# Substitutions in a nanobody against a Streptomyces excisionase-family protein

The target was a DNA binding domain protein of the excisionase family, from Streptomyces.

Target sequence: MGSTQAAQNSRRPLATPDELAVYLGVSKATIYQWSSRGGGVPLIRVGRHLRARWTDVDAWLQQQVEQKTRA

Starting nanobody, numbered sequentially rather than by an antibody scheme: QVQLVESGGGMVQPGGSLRLSCAASGFTFSNYFMSWVRRAPGKGPEWVSDINAKGGTAYYADSVKGRFTISRDNAKNTLYLQMNSLKPEDTALYYCVKWDFSAAGAFVSWGQGTQVTVSS

Co-folded model of the target and the binder:
């Protein structure tokens, strides 16, 4: 079983802070700062748990790319 | 001093394949989340695909799922995009993008782009 790059990994609708940290290569501290201050990936609460919608993560990344290339 | 140099673009017929490369230098490539972004004529930039620093997790825009595969070789400081079943709507300038995340948000570094043209 070679390591074939998949076209995509399956995603659940919501990312945990751990999943988001691994995905983006940031510390969980950074994610919690985004939650408390804003300015990063949009975060929501589901009960007492912090989550991100993967669609919001993708949209936020798209927005950052748009802002940088309009110049 | 960050440099991202894309290559591998060209002209192909619909249904064809191309493999893009991005040579990275000036930073520790293996630490960074990376993306491919494309800009078609007359359109704004469109996110295509992301890959995490280790290369084990990748995501794709709906328009390219099943046709494109992002990968990286951290030993060679190179990011790749394998593009199969190309369509005319894939015609665009393709950019390699490096992400720097912080408490304040993100900073994005771009390569110069490599042109992909899909025409019959």
């Amino acid at each position: 079983m070679g390591s074939t790059q998949a076209a995509q990994n399956s995603r659940r609708p919501l990312a945990t802070p751990d999943e988001l940290a691994v995905y983006l290569g940031v510390s969980k501290a950074t994610i919690y700062q985004w939650s408390s201050r804003g300015g990063g990936v949009p975060l929501i609460r589901v009960g007492r748990h912090l989550r991100a919608r993967w669609t919001d993560v993708d949209a936020w990344l798209q927005q950052q790319v748009e802002q940088k290339t309009r110049a | 001093q960050v440099q991202l140099v894309e290559s591998g673009g060209g002209m192909v017929q619909p249904g064809g394949s191309l493999r893009l490369s991005c040579a990275a230098s000036g930073f520790t490539f293996s630490n960074y989340f990376m993306s491919w972004v494309r800009r078609a004529p007359g359109k704004g930039p469109e996110w295509v695909s992301d890959i995490n620093a280790k290369g084990g997790t990748a995501y794709y825009a709906d328009s390219v799922k099943g046709r494109f595969t992002i990968s990286r070789d951290n030993a060679k400081n190179t990011l790749y995009l394998q593009m199969n079943s190309l369509k005319p709507e894939d015609t665009a300038l393709y950019y390699c993008v490096k992400w720097d995340f912080s408490a304040a948000g993100a900073f994005v570094s771009w390569g110069q782009g490599t042109q992909v043209t899909v025409s019959s």

All structures and outcomes described here were computed predictions, not laboratory measurements.

1. The effect of F33Y, in CDR1, was to reduce predicted target engagement relative to the starting design. F33 had rested against target residues Y23, L24 and L61, whereas the mutant could not be placed reliably. The added hydroxyl was probably ill suited to this largely nonpolar patch. The starting sequence remained the working design.

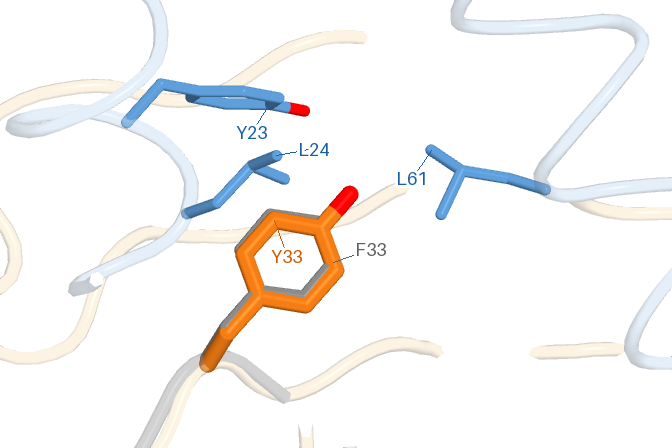
F33Y beside target Y23, L24 and L61, with the old side chain in gray, the new one in orange and target residues in blue. In every panel, a dashed line is a polar contact in that particular model; the discussion ignores those that don't recur across predictions.

2. Our model suggested that F101W, in CDR3, left recognition of the target about the same. Tryptophan kept the contacts of phenylalanine with target L24, V26, W34, W60 and L61, and hydrogen-bonded to the L24 backbone. Binder A106 also gained a backbone hydrogen bond to target K68. The site apparently accepted a larger ring without rewarding it, and F101 was retained.

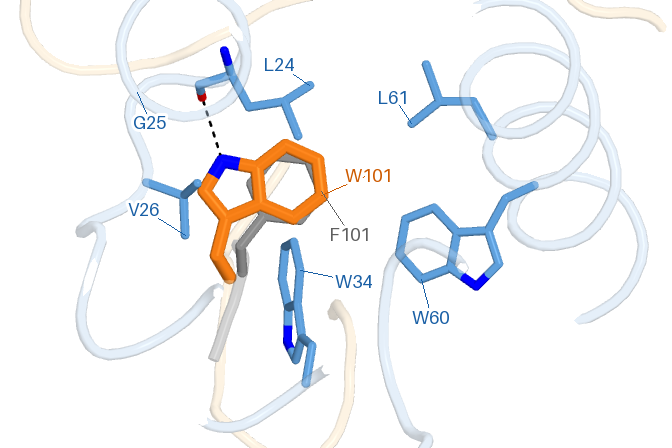
F101W among target L24, V26, W34, W60 and L61.

3. The binder was changed by G105Y and A106W in CDR3, and predicted binding was impaired. G105 had grazed target W34, G39, G40 and W60, while A106 had lain against W60. The mutant yielded no dependable complex. Large rings may have crowded this part of the loop, although the two effects could not be separated.

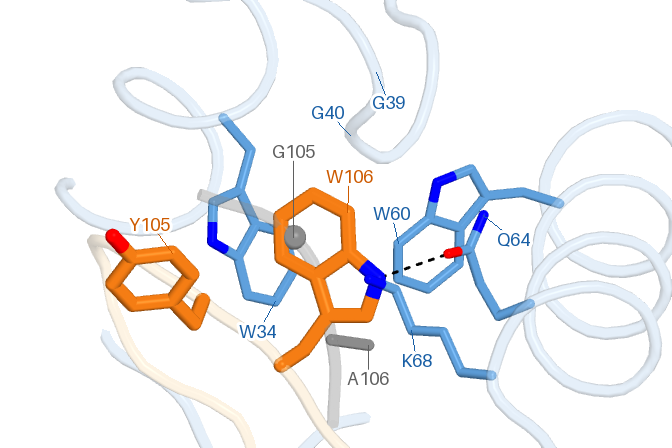
G105Y and A106W with target W34, G39, G40, W60, Q64 and K68.

4. With F101Y, predicted engagement fell far below that of the working design. F101 had occupied the hydrophobic cluster of target L24, V26, W34, W60 and L61, and no reliable arrangement emerged with tyrosine. Since the larger tryptophan had been tolerated, the likelier cause was a hydroxyl at the ring tip, which is costly to bury without a partner.

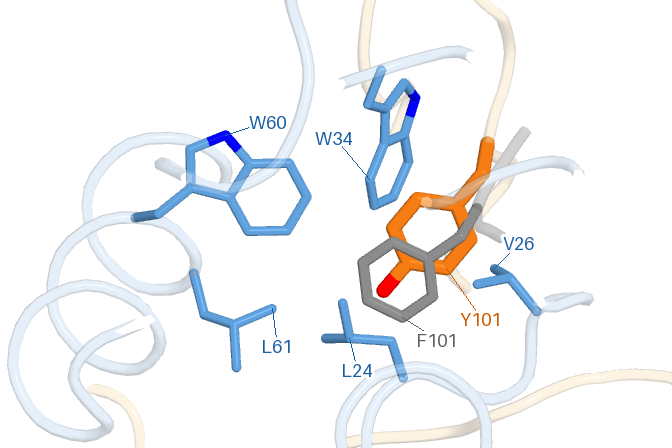
F101Y among target L24, V26, W34, W60 and L61.

5. Our model suggested that A103P and F107E, both in CDR3, together enhanced recognition. Proline kept the contact of alanine with target Q33 and may have stiffened the loop. F107 had only brushed target K68, whereas glutamate formed a salt bridge with it, and binder A106 gained a backbone hydrogen bond to the same lysine. Both substitutions entered the working design, though this mutant alone could not apportion the credit.

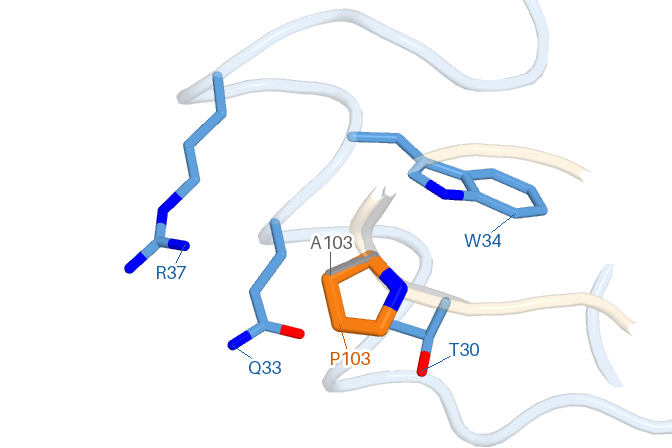
A103P near target T30, Q33, W34 and R37.

6. The binder was next changed by G105V, and a large impairment of predicted binding followed. Glycine had made glancing contact with target W34, G39, G40 and W60, but the valine mutant had no trustworthy placement. This CDR3 position probably lacked room for a branched side chain or needed the backbone freedom of glycine.

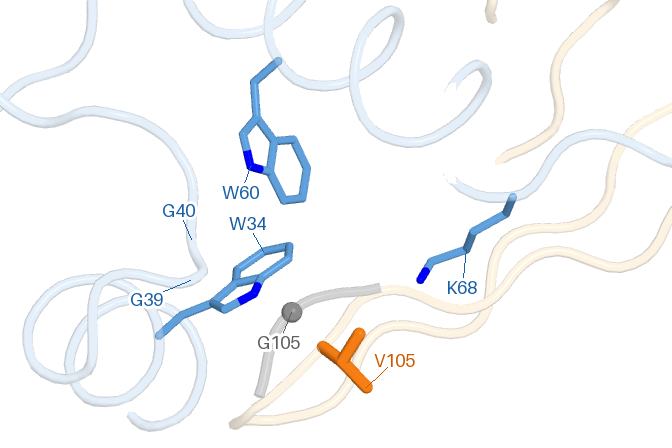
G105V near target W34, G39, G40 and W60.

7. The joint effect of W99M and A104T, in CDR3, was greatly reduced predicted engagement. W99 had covered target L61, Q64 and V65, of which methionine reached only the first two. T104, like the alanine before it, scarcely met the target. Binder G105 gained a backbone hydrogen bond with target G39, but binder E107 lost its salt bridge. Removal of the broad indole was a plausible cause, although it was not tested alone.

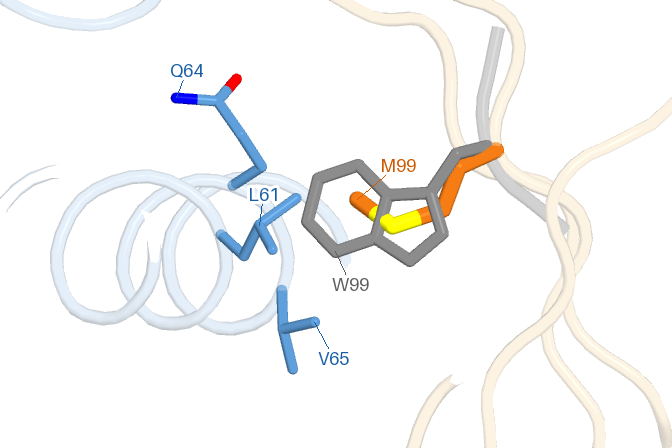
W99M against target L61, Q64 and V65.

8. Our model suggested that V108Q, in CDR3, hindered recognition. Glutamine preserved the packing of valine against target K68 and added a hydrogen bond to the backbone of target Q64. However, binder A106 lost its backbone bond to K68, and binder Y59 exchanged target Y23 for D58. The new polar contacts apparently did not repay these losses.

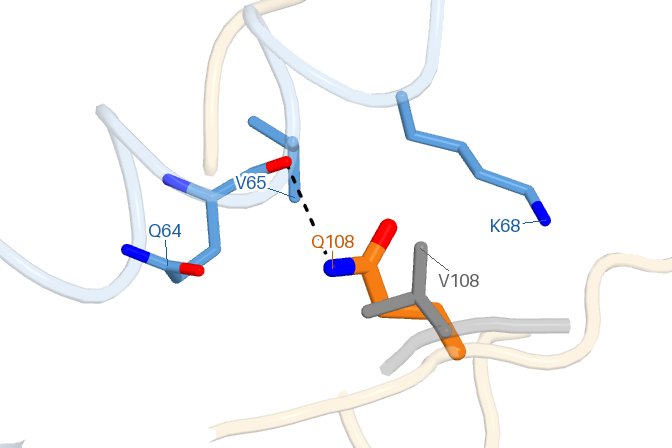
V108Q beside target Q64, V65 and K68.

9. The binder was changed by G55N in CDR2, and predicted binding was enhanced. Neither glycine nor asparagine made a persistent contact with the target. Binder K54 came to rest on target V22, while binder Y59 and Y60 lost packing against target R11 and Q8, respectively. These shifts did not clearly explain the gain. N55 was carried into the working design.

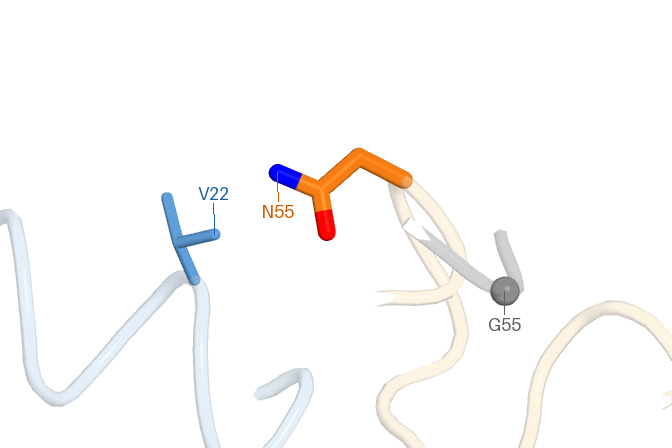
G55N and target V22, with the old binder superimposed on the new pose.

10. The effect of D50R, in CDR2, was to improve predicted engagement over the working design. Aspartate had hydrogen-bonded to target Y23 and, in the starting design, had lain close to the likewise negative target D58. Arginine kept the hydrogen bond, formed a salt bridge with D58 and leaned against target L61. Its opposite charge and longer reach probably both helped, and R50 was adopted.

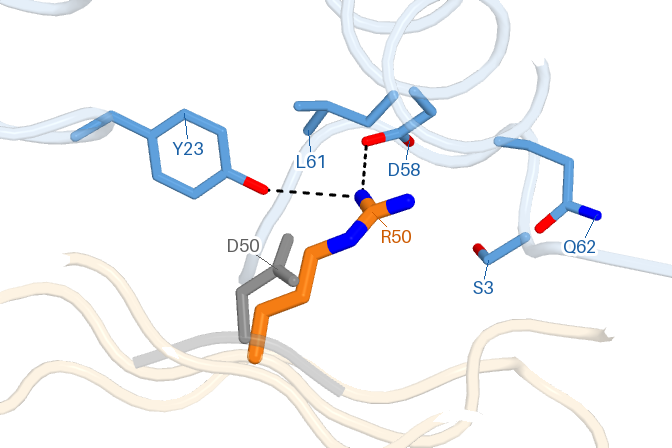
D50R with target Y23, D58, L61 and Q62.

11. Our model suggested that E107W hindered recognition. The salt bridge to target K68 disappeared, and tryptophan merely skimmed target T69. In the binder framework, V37 lost its contact with target V65, and W47 its backbone hydrogen bond to target Q62. A large ring with little to rest on seemed a poor exchange for a charge pair.

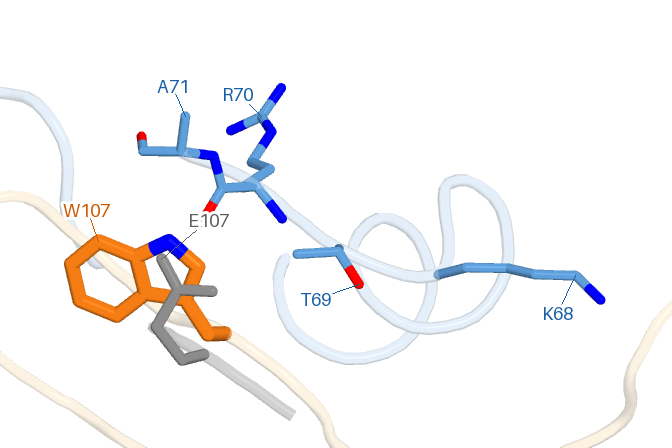
E107W near target K68, T69, R70 and A71.

12. The binder was changed by E107F, which restored the starting residue, and predicted binding was impaired. Phenylalanine found no lasting contact in place of the salt bridge, and binder A106 and W110 both lost hydrogen bonds with target K68. Because P103 was still present, this reversal indicated that the glutamate contributed in its own right.

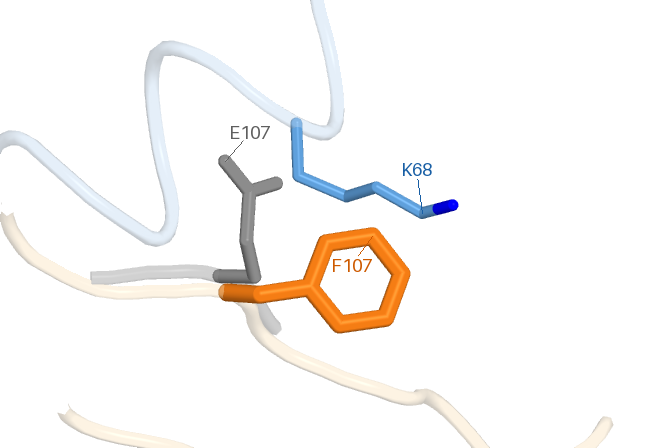
E107F beside target K68.

13. With A106D, in CDR3, predicted engagement was greatly reduced relative to the working design. Alanine had fitted against target W60 and Q64 and made a backbone hydrogen bond to target K68, whereas the mutant could not be positioned with confidence. A carboxylate was presumably unfavorable where a methyl group had met an aromatic ring.

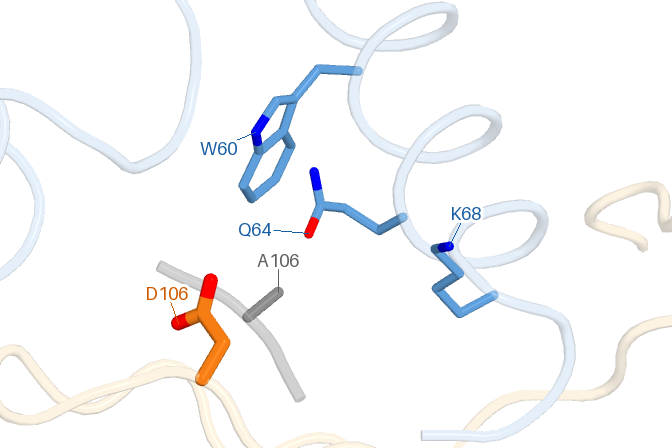
A106D with target W60, Q64 and K68.

14. Our model suggested that N52L in CDR2, combined with E107D in CDR3, hindered recognition. Leucine lay against target Y23 as asparagine had, but binder F33 and K54 lost contact with target L61 and V22, respectively. Aspartate kept the negative charge yet hardly reached target K68. The salt bridge thus appeared to need the extra methylene of glutamate, though either substitution could have caused the decline.

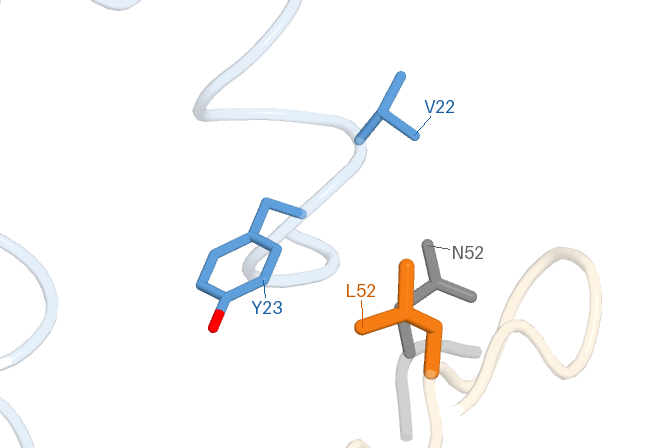
N52L beside target V22 and Y23.

15. The binder was changed by R50V, and an impairment of predicted binding followed. Valine touched target Y23 but lacked the hydrogen bond to it, the salt bridge with target D58 and the contact with target L61. New packing of binder W47 against target D58 and Q62 did not compensate, consistent with a preference for a long, positive side chain at position 50.

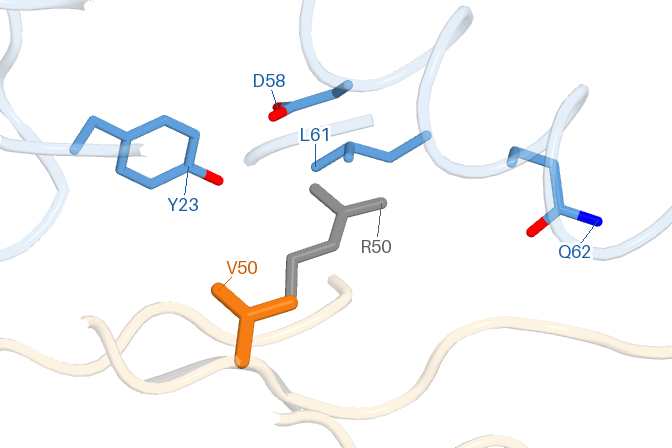
R50V with target Y23, D58, L61 and Q62.

16. The combined effect of F33E in CDR1 and Y59H in CDR2 was a large reduction in predicted engagement. E33 touched target L24 and G25 but gave up target Y23 and L61. H59 stayed against Y23 but lost the hydrogen bond and packing of tyrosine with target R11. Binder R50 also lost its salt bridge. Placing a charge on the nonpolar patch was a likely cause, although Y59H may have contributed.

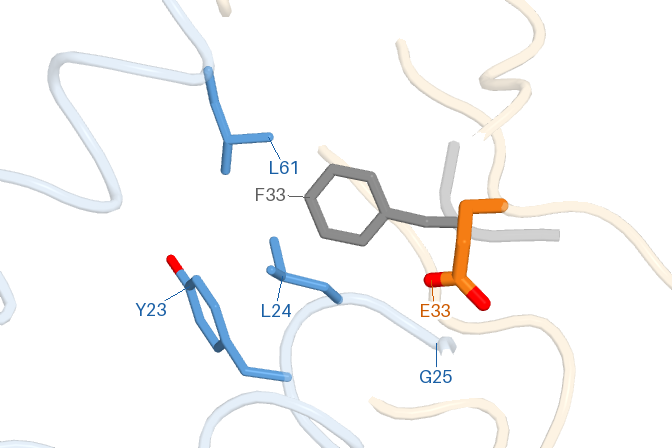
F33E beside target Y23, L24, G25 and L61.

17. Our model suggested that F33E together with W99F severely hindered recognition. Of the three target partners of F33, glutamate retained only L24. F99 made only marginal contact with target L61, Q64 and V65, which tryptophan had covered, and binder R50 again lost its salt bridge with target D58. Both substitutions appeared to thin the packing around L61, so neither could be held solely responsible.

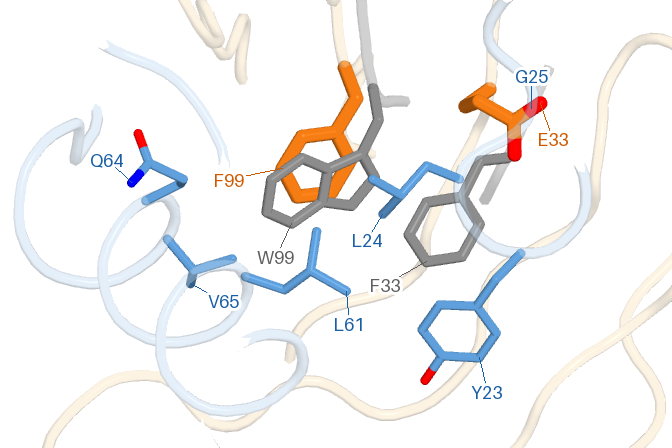
F33E and W99F with target Y23, L24, L61, Q64 and V65.

18. The binder was changed by N52D in CDR2 and S102R in CDR3, and predicted binding was greatly impaired. Position 52 still lay against target Y23, and position 102 kept its backbone hydrogen bond to target W34. The losses occurred elsewhere, as binder W47 left target G2, binder A106 left target Q64, and binder E107 lost its salt bridge. The new charges may have shifted the loops, but the local contacts did not explain the result.

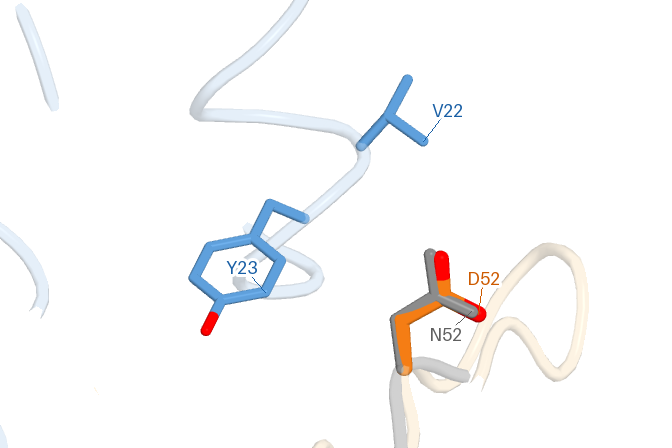
N52D beside target V22 and Y23.

The best design overall was mutant 10, which carried D50R, G55N, A103P and F107E. It ranked far above the starting design in predicted binding, and its interface was modelled with confidence.

Final sequence: QVQLVESGGGMVQPGGSLRLSCAASGFTFSNYFMSWVRRAPGKGPEWVSRINAKNGTAYYADSVKGRFTISRDNAKNTLYLQMNSLKPEDTALYYCVKWDFSPAGAEVSWGQGTQVTVSS

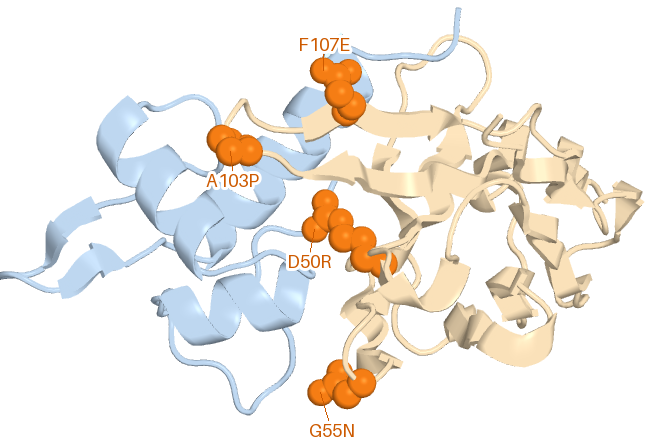
The whole final complex, with the target in pale blue, the binder in pale orange and the side chains that differ from the start as orange spheres.

Taken together, the predictions favored an aromatic core flanked by two charge pairs. Binder F33 covered target Y23, L24 and L61, binder W99 spanned target L61, Q64 and V65, and binder F101 filled the cluster around target W34 and W60, where tryptophan served about equally well. Long charged side chains were preferred on either side, with arginine at binder position 50 for target D58 and glutamate at 107 for target K68.

The predictions also favored keeping binder G105 and A106 small, and V108 over glutamine. Binder framework residues V37, P45, W47 and W110 supported the interface along the target stretch from Q62 to R70, while binder Y59 met target R11 and Y23. Binder N55 helped without a direct contact, and P103 was never assessed alone.

The changes to avoid, by these predictions, were a ring hydroxyl at binder position 33 or 101, added bulk at 105, an acid at 106, and removal of either salt bridge. An acid at 33, a smaller residue at 99 and new charges at 52 and 102 were also disfavored, although the evidence for these came only from double mutants.